The starting design is a 64-residue minibinder of three helices, set against a mostly helical surface of ATP synthase subunit delta from Bacteroidota. All structures and binding effects here are computed by a model, not measured.

The target sequence, which may be one domain of the protein: MSVTRIASRYAKSLIDLAQEQKKLERVKEDVDAFVQLIKVRDFYLFIKSPIVSADKKKNVFHKLFDGKFDVMTTAFLDILVRKGREAYLPEIAKEFMVQYKIIKHISTVKLTTAVPVGAELVELIRKRLEDSAITDEHVEIMTEVDPDIKGGYKLEIDDKLIDASLSYKVERLRSEFEKNLYVSQIIAH

The starting binder: SFEEKLASIFLRLLRVLMAEGASLESLELLFSIFREKMIGSKQFEYFVEEYKKIKKEFLERSKQ

Modelled complex:
Amino acid sequence: MSVTRIASRYAKSLIDLAQEQKKLERVKEDVDAFVQLIKVRDFYLFIKSPIVSADKKKNVFHKLFDGKFDVMTTAFLDILVRKGREAYLPEIAKEFMVQYKIIKHISTVKLTTAVPVGAELVELIRKRLEDSAITDEHVEIMTEVDPDIKGGYKLEIDDKLIDASLSYKVERLRSEFEKNLYVSQIIAH
Amino acid sequence: SFEEKLASIFLRLLRVLMAEGASLESLELLFSIFREKMIGSKQFEYFVEEYKKIKKEFLERSKQ
């Protein structure tokens, strides 16, 4: 069985249990914190290590998360360590977040621009995307600055790239906000 | 808040890494990375002050 299929099954199991117990948002918050922690290389390697004993991994997880994670989340970590499946935790946590966003109808949009954009413009774009057929009901925008981009800006929706130079929907947005000088300055090419 | 939860867990992680033999250089690097993410948060000063305590504990241990 592939790593992806294993991770998906464990992620679904946790989501299903959390939904049943009406703890989905709390468990999601815990998993999100875990995703941030696995960005620390020493912690990631600790989880993946075949040399570190199961008892030690369990003890460290309790030292880190007791009083901070819900008991359902810590129990899930204990189960994975007991089954020797904790090495999949980075993949399980990422898959949990993917499945969570599907359930909550959240599209993730990355906006890459040559210069920083103001919060007012970001909010305008978010609302237009939410009203469109391109995204799901709710939109989370992440911004990034890349001075070297072609075409003035780049949109990626759930990791799908939309090239602004070819998108007629971007031209409609530009047309609708032509009187807004700030928006015109951002979208101009 | 999520920022409070994450900062608290990260400080616990630094203490665990110290107990596992991580160098002061490694702890400083990890702190500097997370510090940059904390700039502007309500918890920034708390996070910095708690790290100073961890560093002091590290230096006291290294006397042995």

Binder helix 1 makes most of the contacts. Its F2 and L6 lie around target A33, while its I9, L13 and V16 cover a hydrophobic patch formed by target L37, V40, F43, V60, L64, F65 and F69. Binder K5, S8, R12 and E20 add polar contacts. From helix 2, L30 rests on target V40.

Q: Tell me if V16→G compromises predicted binding.

A: Yes, it does, and the starting design remains the running best. V16, in helix 1, rests against target V60, and the mutant has no reliably modelled pose. Glycine removes that side chain and also tends to loosen a helix, so either effect could be responsible.

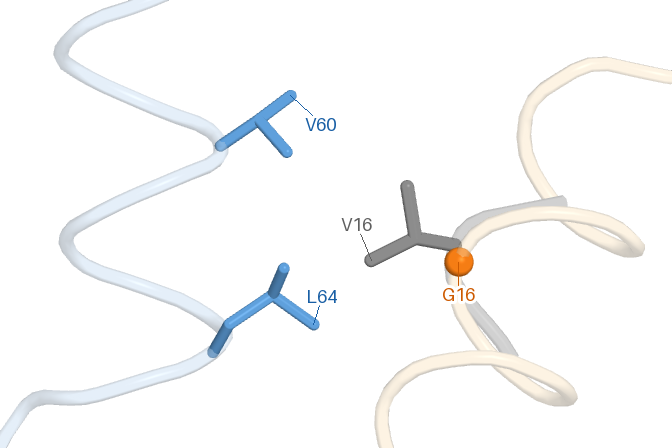
V16→G laid onto the earlier design's pose beside target V60 and L64, with the old side chain in gray, the new one in orange and target residues in blue. These views use one predicted model apiece and draw its polar contacts as dashes; the discussion ignores those that don't recur across predictions.

Q: Which direction does binding move with K5→Q and E20→F?

A: Downward, in the prediction. In helix 1, K5 forms salt bridges with target E29 and D30, and E20 pairs with target K56. Neither replacement can keep such a charge pair, but the mutant's placement is uncertain and the loss cannot be assigned to either change.

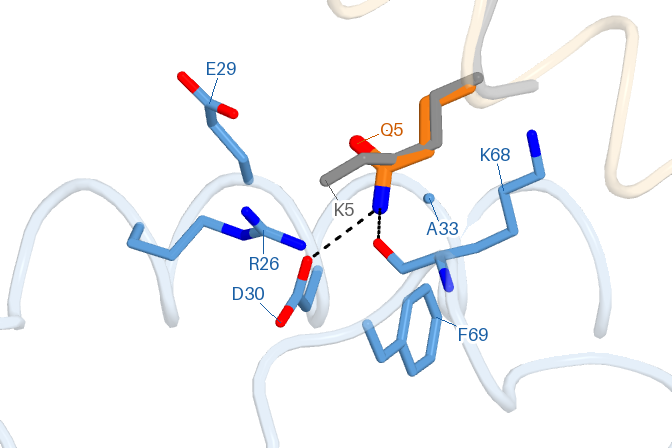
K5→Q with target R26, E29, D30, K68 and F69.

Q: What is the net effect on binding when the running best takes R12→N and V16→Y?

A: A predicted net loss. R12, midway along helix 1, hydrogen-bonds to the backbone of target K63, L64 and D66, where a helix gives way to a loop. Asparagine is probably too short to do the same, and tyrosine may crowd the spot where valine meets target V60. With no dependable pose, both explanations remain open.

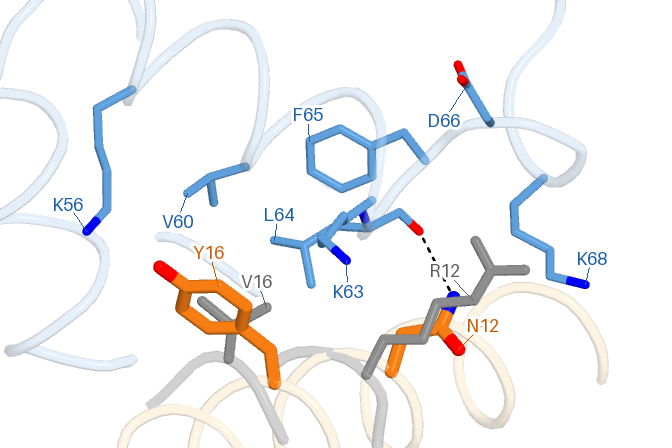
R12→N and V16→Y with target V60, K63, L64, D66 and K68.

Q: Tell me if L6→K together with S8→Q compromises binding.

A: Yes, predicted binding is compromised. In helix 1, L6 lies against target A33 and Q36, and S8 hydrogen-bonds to target K68. Lysine may put an unwelcome charge at a packing position, and glutamine may be too long to keep serine's bond, though the mutant cannot be placed with confidence.

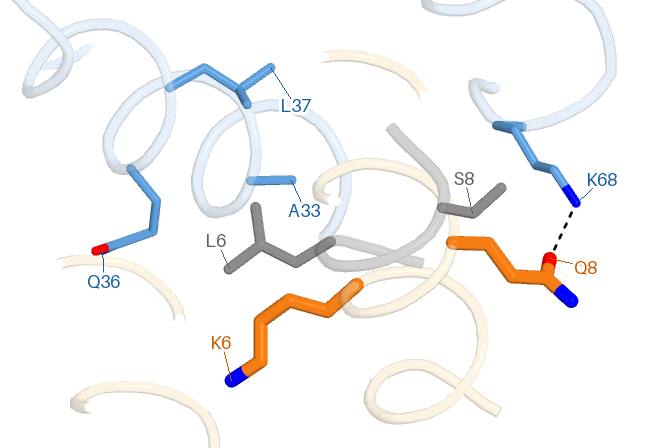
L6→K and S8→Q with target A33, Q36, L37 and K68.

Q: Which direction does binding move with K5→W and E20→D?

A: Downward, as modelled. Tryptophan gives up the salt bridges to target E29 and D30 and adds a bulky ring, while aspartate keeps the negative charge but has less reach toward target K56. No clear pose emerges to separate these effects.

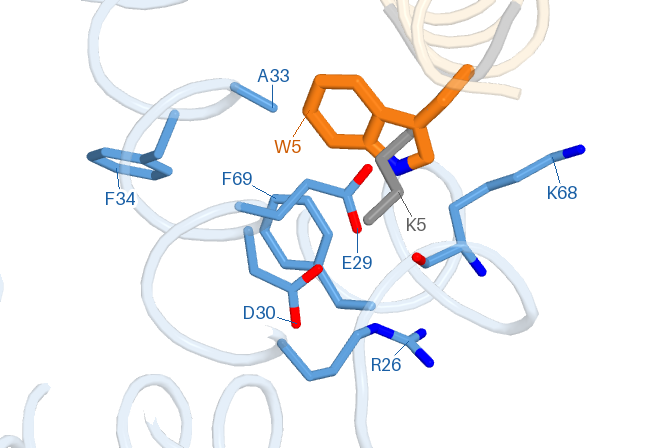
K5→W laid onto the earlier design's pose, with target E29, D30, F34, K68 and F69.

Q: What is the net effect on binding of K37→D?

A: A computed net loss, with an uncertain pose. K37, in helix 2, only grazes target K39, and an acid might seem a better neighbour for that lysine. The contacts do not explain the loss, though aspartate's poor fit to helices may contribute.

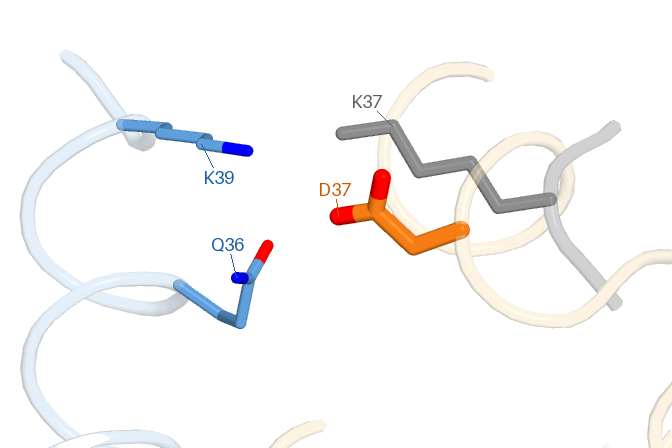
K37→D with target Q36 and K39.

Q: Tell me if E3→P with E20→A compromises binding.

A: Yes, binding is expected to weaken. E3, near the start of helix 1, has no lasting target contact, but proline could alter that first turn. Alanine cannot form the salt bridge to target K56. The mutant's position is unresolved, and either change could matter.

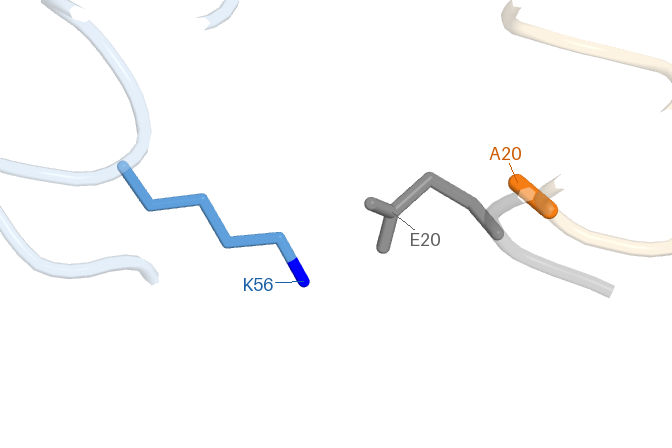
E20→A with target K56.

Q: Which direction does binding move with F2→R?

A: Downward, by prediction. F2, at the tip of helix 1, lies against target E29, D32 and A33. Arginine looks like a natural partner for the two acids, yet the mutant finds no convincing pose. The contacts leave the reason unclear.

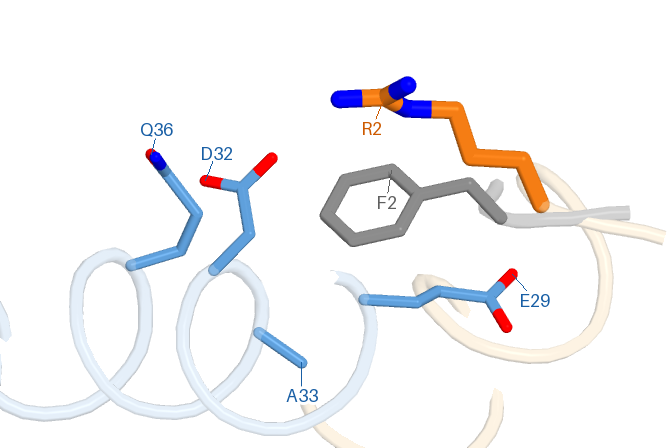
F2→R laid onto the earlier design's pose, with target E29, D32, A33 and Q36.

Q: What is the net effect on binding when the running best takes R12→D?

A: A predicted net loss, with no trustworthy pose. An acid might be expected to relieve the repulsion between binder R12 and target K68. However, aspartate is short and cannot donate hydrogen bonds to the backbone of target K63, L64 and D66. Those bonds probably outweigh the charge mismatch.

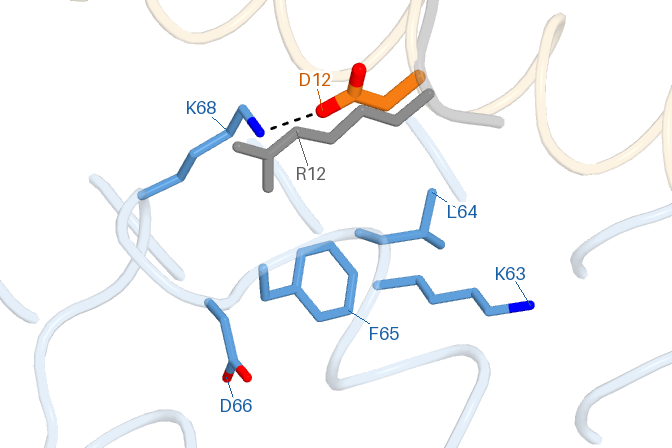
R12→D with target K63, L64, F65, D66 and K68.

Q: Tell me if K5→M compromises binding.

A: It doesn't; it strengthens predicted binding, and this mutant becomes the running best. Position 5 gives up its salt bridges to target E29 and D30 and its hydrogen bond to the backbone of target K68. Methionine still lies against target E29 and K68, now reaches target F69, and brings no positive charge near target R26. A flexible nonpolar chain seems to suit this edge of the hydrophobic patch better than a charged one.

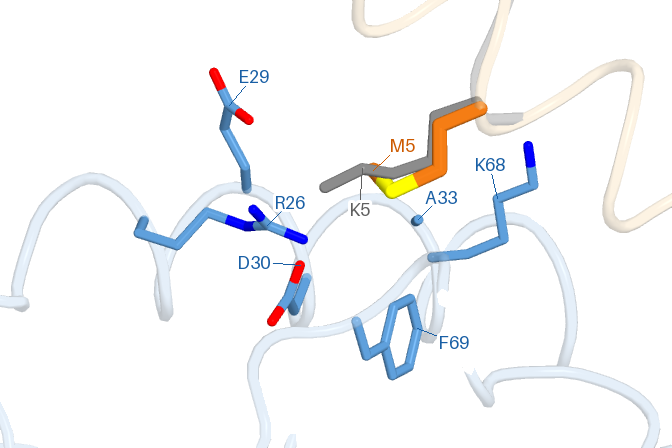
K5→M with target R26, E29, D30, K68 and F69.

Q: Which direction does binding move with L29→H and E60→K?

A: Upward, in the model, so both changes join M5 in the running best. Binder position 29 is in helix 2 and position 60 in helix 3, and neither holds a target contact before or after. The contacts do not explain the gain, and neither change can be credited alone.

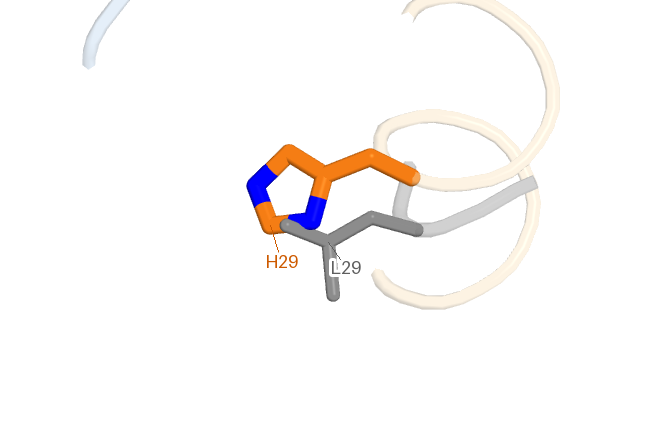
L29→H, with no target residue close enough to draw.

Q: What is the net effect on binding of E20→D with K37→Y?

A: A large predicted loss. Binder E20 pairs with target K56, while binder K37 only brushes target Q36 and K39. The shorter acid may not reach its partner, or the ring may crowd the interface, but there is no firm pose to judge from. E20→D again appears in a losing pair without being tested alone.

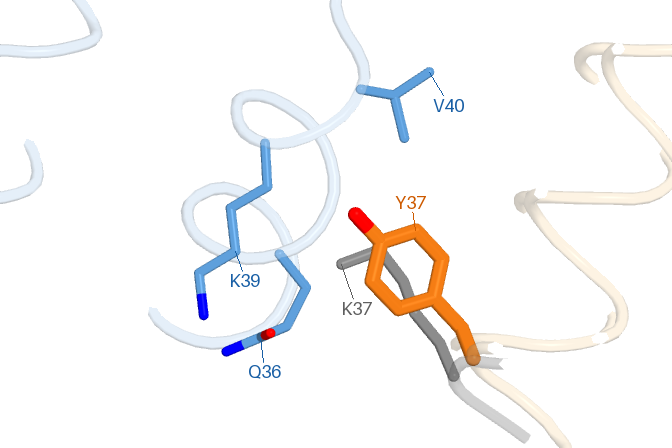
K37→Y with target Q36, K39 and V40.

Q: Tell me if M5→K with Y46→D compromises binding.

A: Yes, modelled binding falls. Lysine recovers its salt bridges and backbone hydrogen bond, but leaves target F69 and again sits near target R26. Binder L13 and V16 gain contact with target F43 and V60, while binder F10 loses target L37. This agrees with the earlier preference for methionine, although Y46→D, in helix 3 and without a lasting target contact, could also disturb the fold.

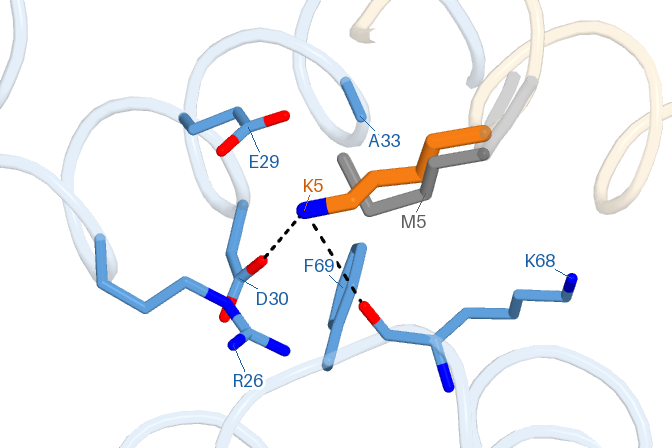
M5→K with target R26, E29, D30, K68 and F69.

Q: Which direction does binding move with I9→V and E20→R?

A: Sharply downward, in the prediction. I9, in helix 1, nestles among target L37, F65, K68 and F69, and the smaller valine keeps only L37 and F65. Arginine turns the salt bridge with target K56 into a meeting of like charges. Binder K37 also nears the like charge of target K39, and new contacts from binder F10 and L30 do not compensate. Either change could plausibly do harm.

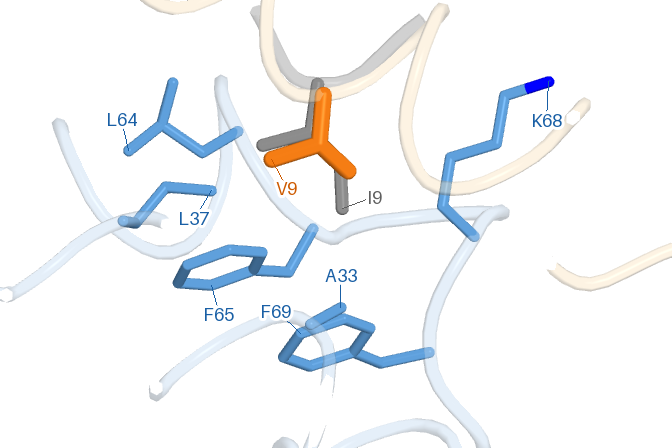
I9→V with target L37, L64, F65, K68 and F69.

Q: What is the net effect on binding when the running best takes L30→A?

A: A large predicted gain, and the change is carried forward. By this stage L30, in helix 2, only skims target V40 and D42, whereas alanine sits against V40. Binder L13 gains target L37 and V40, and binder F10 gains target Q36. In exchange, binder F2 leaves target A33, L6 leaves target Q36, and S8 loses its hydrogen bond to target K68. The smaller side chain probably lets the binder settle closer around target L37 and V40.

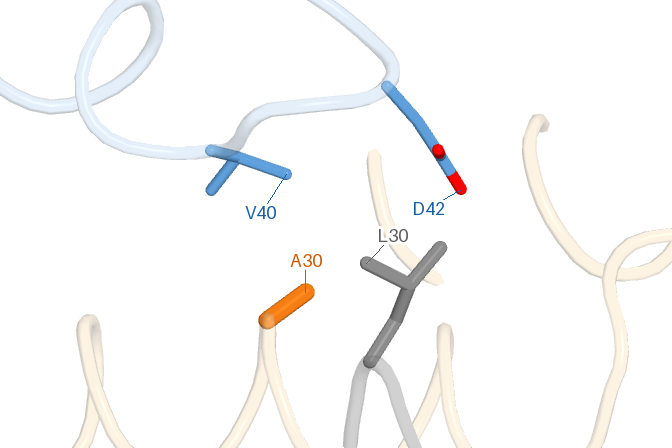
L30→A with target V40 and D42.

Q: Tell me if M5→Y compromises binding.

A: Yes, computed binding weakens, so methionine stays. Tyrosine keeps the contacts with target K68 and F69, adds target E29, and hydrogen-bonds to target D30 and the K68 backbone. Binder F2, L6 and S8 recover what they have just lost, but S8 no longer packs against target K68, F10 loses target Q36 and L13 loses target L37. The ring may tip the binder out of its closer fit.

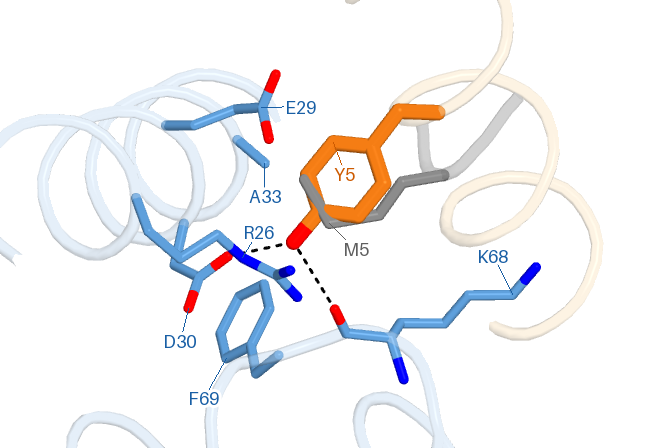
M5→Y with target R26, E29, D30, K68 and F69.

Q: Which direction does binding move with R35→E?

A: Nowhere; predicted binding stays about flat, and the running best keeps R35. Neither side chain makes a lasting target contact from this helix 2 position, which probably explains why reversing the charge matters so little.

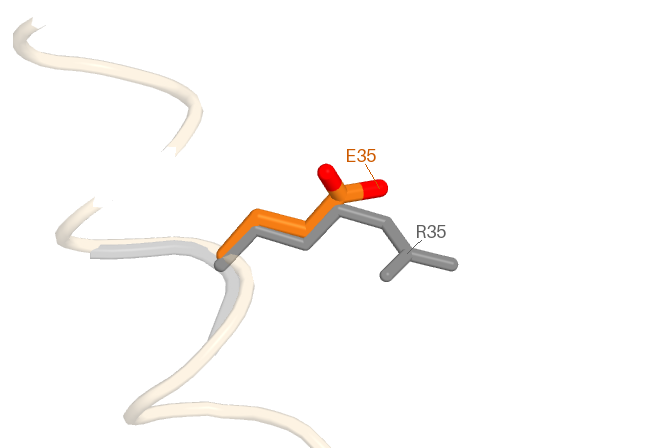
R35→E, with no target residue close enough to draw.

Q: What is the net effect on binding of F2→N?

A: Essentially none is predicted, and F2 is retained. The ring lies against target E29 and D32, while asparagine just brushes E29. That packing appears dispensable in this design, although arginine here fares worse in the starting one.

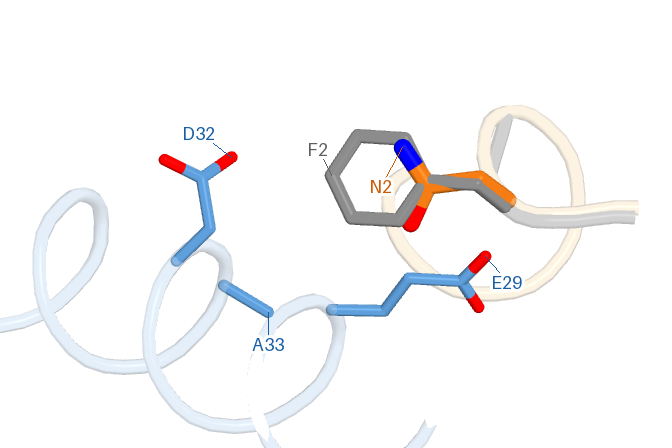
F2→N with target E29, D32 and A33.

The best design overall carries K5→M, L29→H, L30→A and E60→K. It has a confidently modelled interface and is predicted to bind far better than the start.

Its sequence: SFEEMLASIFLRLLRVLMAEGASLESLEHAFSIFREKMIGSKQFEYFVEEYKKIKKEFLKRSKQ

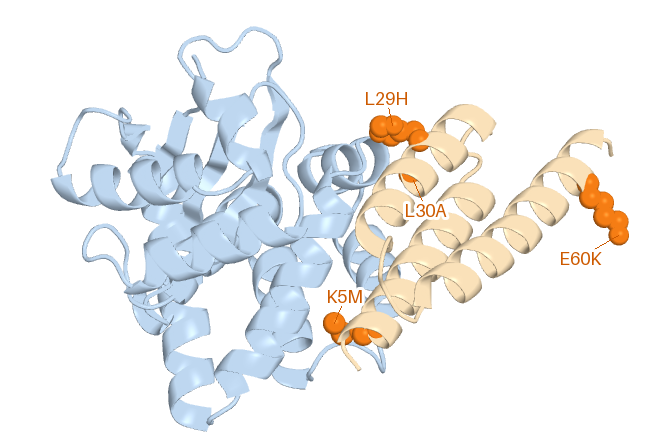
The whole final complex, with the target in pale blue, the binder in pale orange and side chains that differ from the start as orange spheres.

Against this target, the predictions favor a hydrophobic centre, with binder I9, F10, L13, I33 and F34 covering target L37, V40, F43, L64, F65 and F69. The gains from single changes come from a small alanine at binder position 30, facing target V40, and a flexible nonpolar methionine at 5, beside target K68 and F69. At the edges, the predictions favor arginine at 12, probably for its hydrogen bonds to the target backbone. They also appear to favor isoleucine at 9 and glutamate at 20, the latter opposite target K56, though neither is changed alone.

The predictions argue against glycine at binder position 16, aspartate at 12 or 37, arginine at 2, and lysine or tyrosine at 5. On this surface they tend to reward close nonpolar fit more than a charge that complements the nearest target residue.